# Minibinder design review: a Teleostei cystatin domain-containing protein

The target is a cystatin domain-containing protein from Teleostei.

Target sequence: MGLKTLLLVPLLTVLEGGLADGHHPGRSMPGSPYNISQDDSGLQQVVLDAAYRYNNQSNDAFLFRASAIHRAQRQIVKGVRYIVDFDISRTVCRKRDNSNLSNCDFQPVGRLHQTFQCHIELWTIPWLNETVTQVFLCKP

Starting binder: MEEKKEKLLDTIEELMKKGQKLISEKKNINETEKIMYNLAPLYVKIERDDYDVEEFAKILKEAFKEIEELKKQ

Modelled complex:
């Protein structure tokens, strides 16, 4: 049954034909993750928020922020899911100064330079203003 | 009631599959994502019986036209 037939006939006269495939509990919207650009604004916000969360849990004197994105995927289902592999690196901004993280320069090569590899999977429902972090791990 | 609901859900699922195929072919990714993004909240509303059959059918008909046009490009 083609999409054209489904839109034109069944939506207006569906009761007549019994076209319904049976209801299945747990019926779900199809979707597979696909790669997205590093410049994607939604991705940049996800990584920025991840950095804020990392810093809230960290005892480091300096703020960390994303320094590289290695792989980023988005999945459109009943909401928007992100799957991101990225690096987070120490900046020159001190945690107590509450600086705008996006403006913080990275530490130069040397003793204070530090990078961790992070993986985050989160699900956001923009029209409900809800976000659920499913996985967030960083390796020292 | 249930038959109309199932048809609306079937239609959205089909449109999502077509959109995913366009994305996999790297065709009109931004435009395709916009369509798919707008379909997601409709799916949730239909699941919750929070929908008007005629209104949603019109929205899905336009989404179908948009997807078919993107396929031609």
């Amino acid at each position: 049954m083609g999409l054209k037939t489904l839109l034109l006939v069944p939506l207006l006269t569906v009761l007549e034909g019994g076209l319904a495939d049976g209801h299945h509990p747990g019926r779900s919207m199809p979707g597979s993750p696909y790669n997205i650009s590093q410049d994607d604004s939604g991705l940049q916000q996800v990584v920025l928020d991840a950095a804020y969360r990392y810093n809230n849990q960290s005892n480091d004197a300096f703020l960390f922020r994303a320094s590289a994105i290695h792989r980023a995927q988005r999945q459109i289902v009943k909401g928007v899911r992100y799957i991101v592999d990225f690096d987070i690196s120490r900046t020159v901004c001190r945690k107590r100064d509450n600086s705008n993280l996006s403006n913080c320069d990275f530490q130069p090569v040397g003793r204070l330079h530090q990078t961790f590899q992070c993986h985050i999977e989160l699900w956001t429902i923009p029209w409900l203003n809800e976000t659920v972090t499913q996985v967030f791990l960083c390796k020292p | 009631m249930e038959e109309k609901k199932e048809k609306l859900l079937d239609t959205i699922e089909e449109l999502m599959k077509k959109g995913q195929k366009l994305i996999s072919e790297k065709k009109n990714i931004n435009e395709t994502e916009k369509i798919m993004y707008n379909l997601a909240p409709l799916y949730v509303k239909i699941e919750r019986d929070d929908y008007d059959v005629e209104e949603f059918a019109k929205i899905l008909k336009e989404a179908f036209k948009e997807i078919e046009e993107l396929k031609k490009q």

None of these binders has been made or assayed, so every structure and binding effect described here is a prediction.

## Helix 2 and the target's Ile76 and Trp127

The first design carries A40Q, and its predicted effect is negative. Ala40, on the binder's second helix, sits against target Met29 and Trp127. With glutamine there, no reliable binding pose emerges, which suggests that this nonpolar spot has little room for a longer, polar side chain. The starting binder remains the baseline.

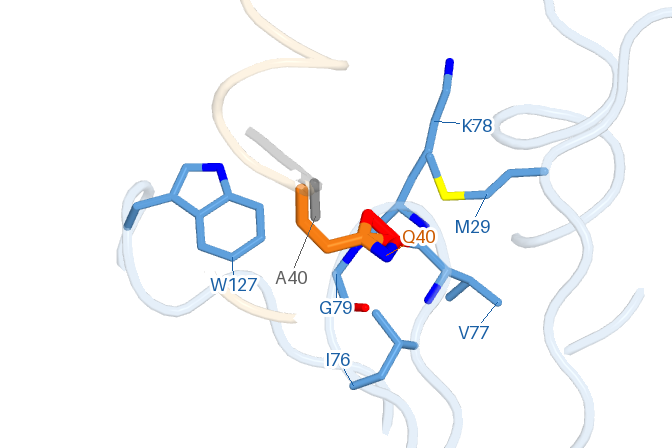
A40Q near target Met29 and Trp127, with the old side chain in gray, the new one in orange and target residues in blue. In every panel, a dashed line is a polar contact in that particular model; only those that persist from model to model count as bonds in the text.

With S24D, I35V and P41Y together, predicted affinity increases, and this design becomes the baseline. Binder positions 24 and 35 make no lasting target contact, while Tyr41 takes over proline's contact with target Trp127. The pose shifts, and binder Ala40 loses target Met29. Tyrosine may suit both the helix and the neighboring indole better than proline does, but its contribution is not isolated.

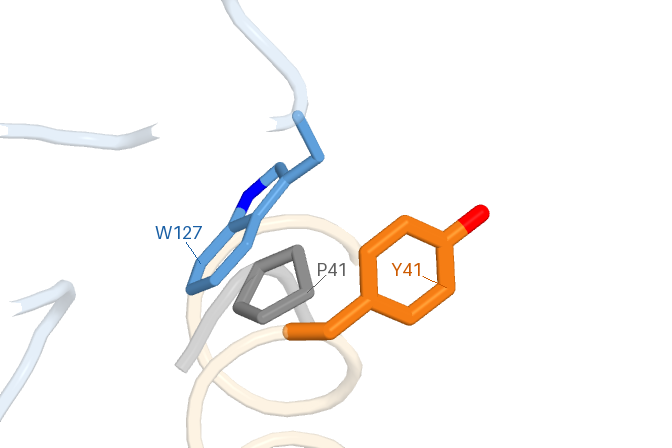
P41Y beside target Trp127.

Y37I has a positive predicted effect and is carried forward. Both side chains at this helix 2 position rest on target Ile76 and Val80, though the binder moves and its Glu47 stops packing against target Lys78. A compact, branched hydrocarbon probably fits these aliphatic strand residues better than a bulky phenol.

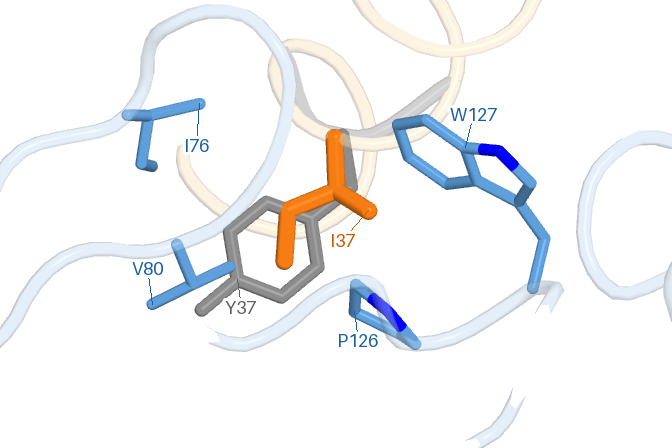
Y37I with target Ile76 and Val80, the old binder overlaid on the new pose.

Combining M1D, D24E and M36K decreases predicted affinity sharply, so the baseline stands. Of these binder positions, only Met36 contacts the target, at Ile76, and the variant cannot be placed with confidence. A charge against that hydrophobic side chain is the likeliest cause.

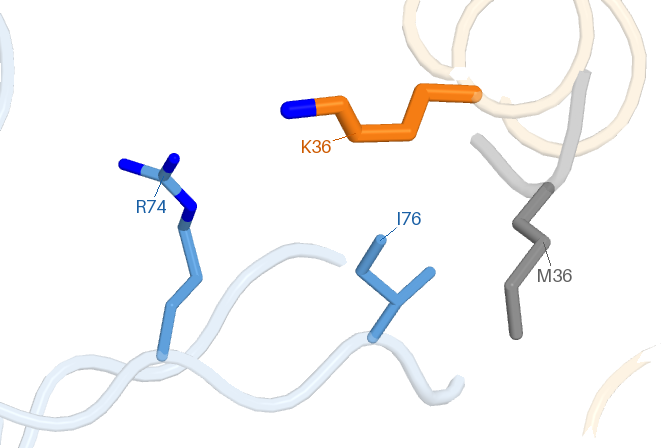
M36K near target Arg74 and Ile76, the variant overlaid on the earlier pose.

N38K leaves predicted affinity about the same and is not kept. Binder Asn38 lies against target Leu7, whereas lysine finds no steady partner in the shifted pose. That contact appears to be dispensable.

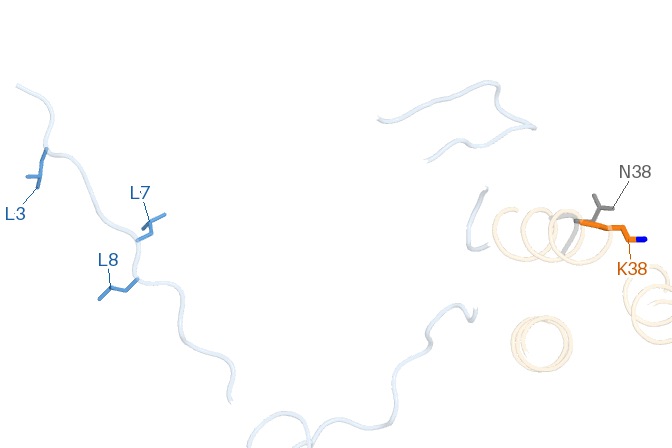
N38K with target Leu3, Leu7 and Leu8.

For K17E, Y41T and I59V, the predicted effect is negative, and none is retained. The pose moves, yet binder position 17 still meets target Pro30 and position 41 still meets target Trp127. Position 59, on helix 3, loses a faint touch with target Leu7. Threonine may cover the indole less well than tyrosine, but the contacts do not clearly explain the decline.

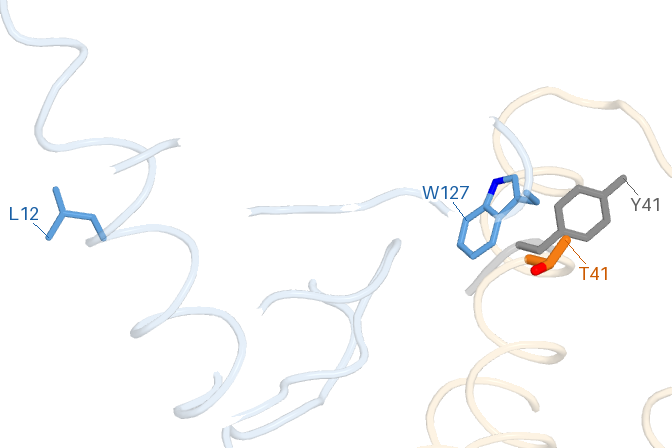
Y41T with target Leu12 and Trp127.

## Around the target's Arg27 to Pro30 loop

The next design makes E2Y, I23Q and Y43Q, and predicted affinity decreases greatly. In the baseline, which stays, binder Ile23 leans on target Tyr34, Tyr43 spans target Arg27, Met29 and Lys78, and Glu2 has no steady target contact. The variant has no dependable pose, plausibly because glutamine cannot replace the nonpolar surface at one or both contact sites.

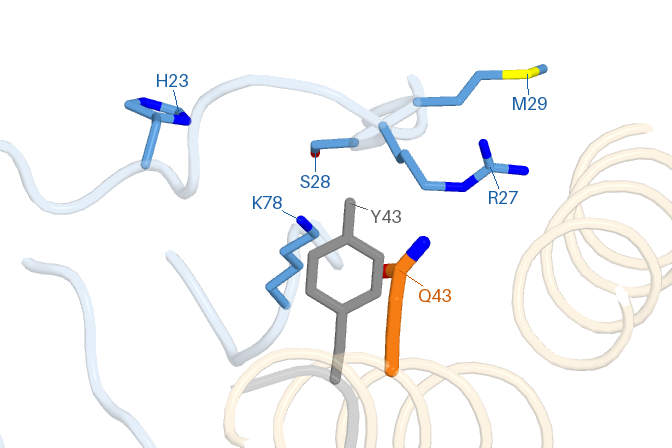
Y43Q among target Arg27, Met29 and Lys78.

M16E, Y41V and E66K have a strongly negative predicted effect and are dropped. Binder Met16, on helix 1, normally lies against target Met29 and Ile76, and Tyr41 against target Trp127, while Glu66 does not engage the target. No convincing complex is modelled for the variant. Burying a carboxylate at position 16 is a likely cost, and losing the ring at 41 may add to it.

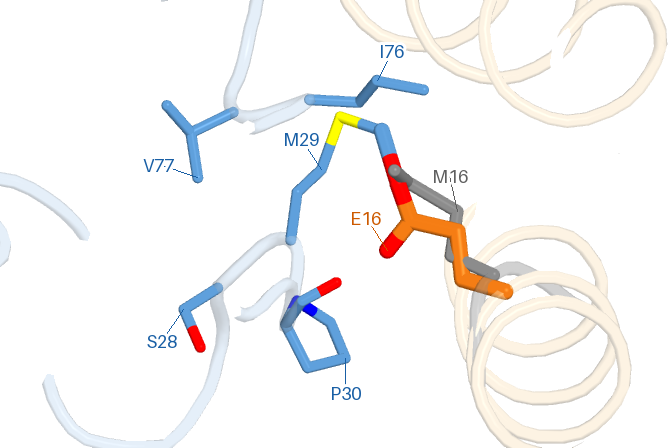
M16E near target Met29, Pro30 and Ile76.

When E13D, Y43D and E66Q are combined, predicted affinity decreases steeply and the baseline holds. Binder Glu13 ordinarily forms a salt bridge with target Arg27 and touches target Pro30, but the variant's placement is uncertain. Aspartate may be too short at 13, and at 43 it removes the ring that covers target Arg27, Met29 and Lys78. Acidity alone does not seem to satisfy these basic residues.

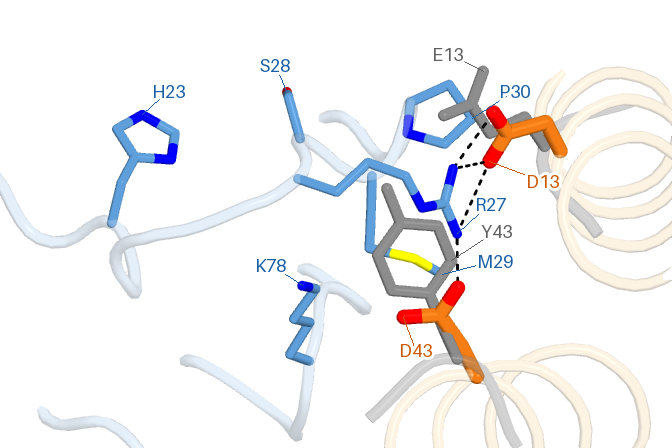
Y43D and E13D with target Arg27, Met29, Pro30 and Lys78.

Pairing L9F with I59K gives a positive predicted effect and a new baseline. Binder Phe9 lies against target Arg27 as leucine did, and Lys59 gives up the marginal contact with target Leu7. As the pose adjusts, binder Ala40 regains target Met29 and Glu47 again packs against target Lys78, while Gln20 leaves target Gly31. An aromatic ring beside arginine could add a cation–π interaction, although either mutation may be responsible.

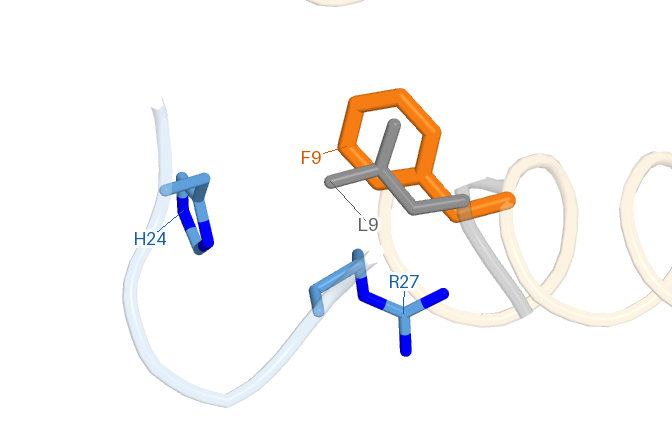
L9F beside target His24 and Arg27.

D10N, T32V and R48K increase predicted affinity, and all three join the baseline. Binder position 10 trades its salt bridge with target Arg27 for a hydrogen bond, and binder Tyr43 picks up packing against the same arginine. Positions 32 and 48 on helix 2 stay out of steady contact. With binder Glu6 and Glu13 nearby, the arginine may not need another acid, but the source of the gain is unresolved.

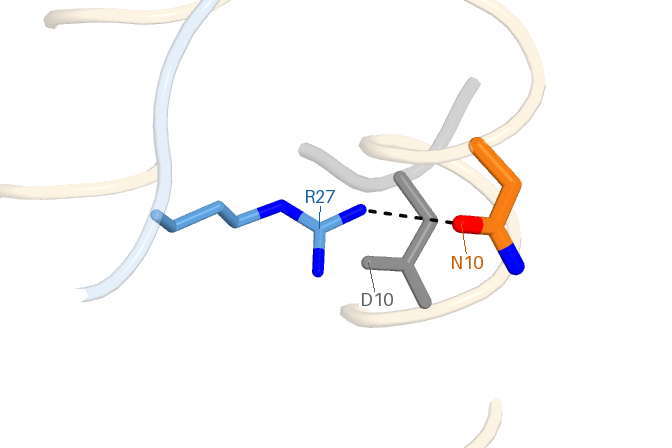
D10N facing target Arg27.

The predicted effect of E6I is roughly neutral, and the binder keeps Glu6. Isoleucine loses the salt bridge to target Arg27 and makes no lasting contact in its place. This bridge probably adds little when the arginine has other partners.

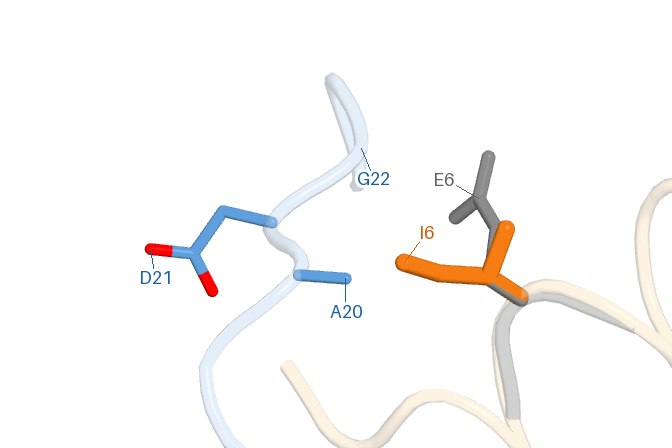
E6I with target Ala20, Asp21 and Gly22, the old binder overlaid on the new pose.

## The target's Ser32, Tyr34 and Arg74 and the adjoining surface

With F9G, E13L and E33F, the predicted effect is strongly negative, leaving the baseline unchanged. Binder Phe9 and Glu13 both engage target Arg27, while binder Glu33 hydrogen-bonds to target Tyr34, pairs with target Arg74 and rests on target Ile76. The variant yields no trustworthy pose. It removes the charges behind those salt bridges, and glycine may also loosen helix 1, so the blame cannot be assigned to one mutation.

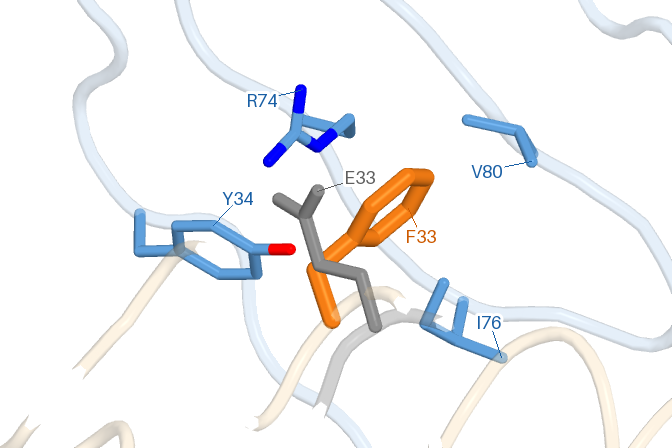
E33F among target Tyr34, Arg74 and Ile76.

M16Y, E33H and A40D bring a large decrease in predicted affinity and are set aside. In the baseline, binder Met16 and Ala40 both touch target Met29, and Glu33 bridges to target Arg74; the variant has no well-defined pose. Crowding at 16, the lost acid at 33 and a charge beside target Trp127 are all plausible causes.

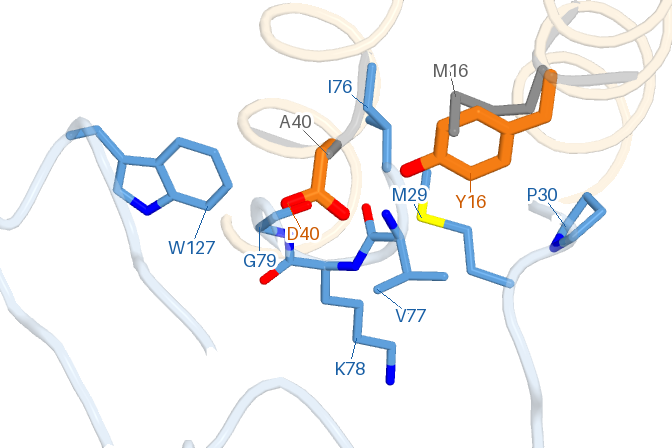
A40D and M16Y near target Met29, Ile76 and Trp127, the variant overlaid on the earlier pose.

On its own, Q20E decreases predicted affinity, so binder Gln20 stays. Glutamate preserves the hydrogen bond to the backbone of target Ser32 but not the packing against that residue, and binder Lys17 loses target Pro30. A neutral amide, able to both donate and accept hydrogen bonds, probably suits this backbone better than a carboxylate.

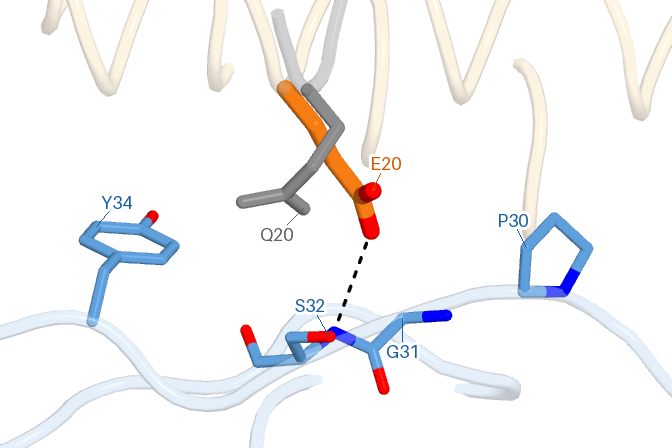
Q20E beside target Pro30, Gly31 and Ser32.

Q20D with Y41K has a large negative predicted effect and is not adopted. Binder Asp20 touches target Gly31 and no longer bonds to target Ser32, perhaps for lack of reach. Binder Lys41 still meets target Trp127, but in the shifted pose binder Ala40 and Val44 do not. Target Pro30 exchanges binder Lys17 for Met16. Both mutated regions lose contacts, so both may contribute.

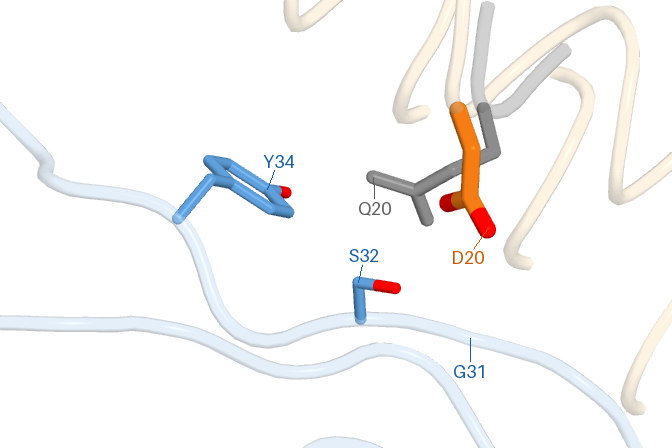
Q20D with target Gly31, Ser32 and Tyr34.

After I29V and E33R, predicted affinity decreases sharply, and the baseline is retained. Binder Ile29 only grazes target Tyr34, whereas Glu33 bonds to both that tyrosine and target Arg74. The variant cannot be positioned reliably, most likely because arginine at 33 turns a salt bridge into repulsion.

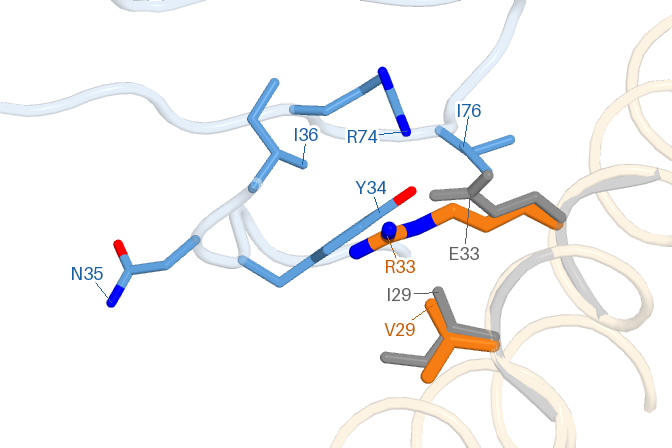
E33R and I29V near target Tyr34, Arg74 and Ile76, the variant overlaid on the earlier pose.

M16V and V44Y leave predicted affinity essentially unchanged and are not carried forward. Binder Val16 keeps target Met29 but swaps target Ile76 for Pro30. Binder Tyr44 keeps target Trp127 but swaps target Lys78 for Leu128. Both sites may tolerate other hydrophobic side chains, or a gain at one may mask a loss at the other.

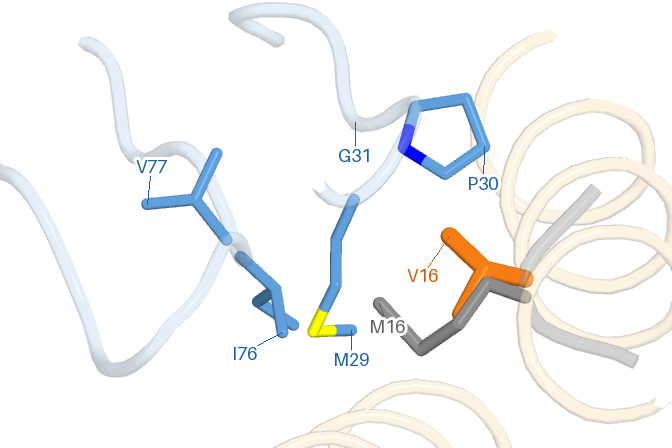
M16V with target Met29, Pro30 and Ile76.

## The whole interface

The best design is the baseline established by D10N, T32V and R48K, and its predicted affinity is far above that of the starting binder. It carries L9F, D10N, S24D, T32V, I35V, Y37I, P41Y, R48K and I59K, and its interface is modelled with confidence.

Final binder: MEEKKEKLFNTIEELMKKGQKLIDEKKNINEVEKVMINLAYLYVKIEKDDYDVEEFAKKLKEAFKEIEELKKQ

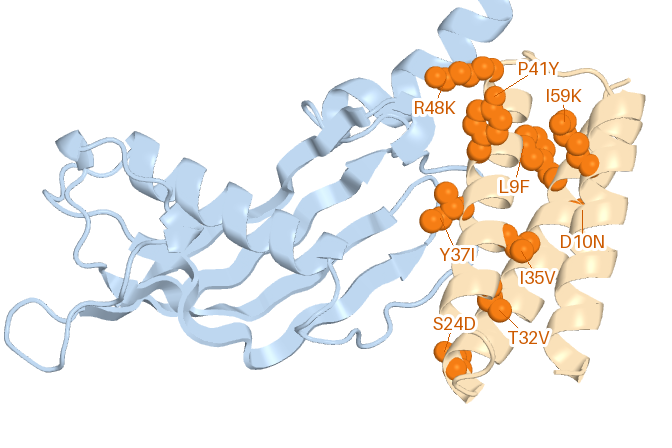
The final complex, with the target in pale blue, the binder in pale orange and side chains that differ from the start as orange spheres.

The predictions favor a nonpolar binder face over target Met29, Ile76, Val80 and Trp127. It consists of methionines at 16 and 36, isoleucine in preference to tyrosine at 37, a small alanine at 40, tyrosines at 41 and 43, and valine at 44. Single mutations support the choices at 37 and 40, while the rest are inferred from combined changes.

Around that face, the favored binder has Glu33 against target Tyr34 and Arg74, neutral Gln20 on the backbone of target Ser32, and Glu47, never varied here, paired with target Lys78. Target Arg27 is met by a mix of binder side chains: aromatic Phe9 and Tyr43, polar Asn10 and acidic Glu13. Binder positions 6 and 38 appear more forgiving.

The predictions disfavor designs that put charge at binder positions 16, 36 or 40, place glutamine at 40 or an acid at 20, remove the rings at 41 or 43, or give up the glutamates at 13 or 33.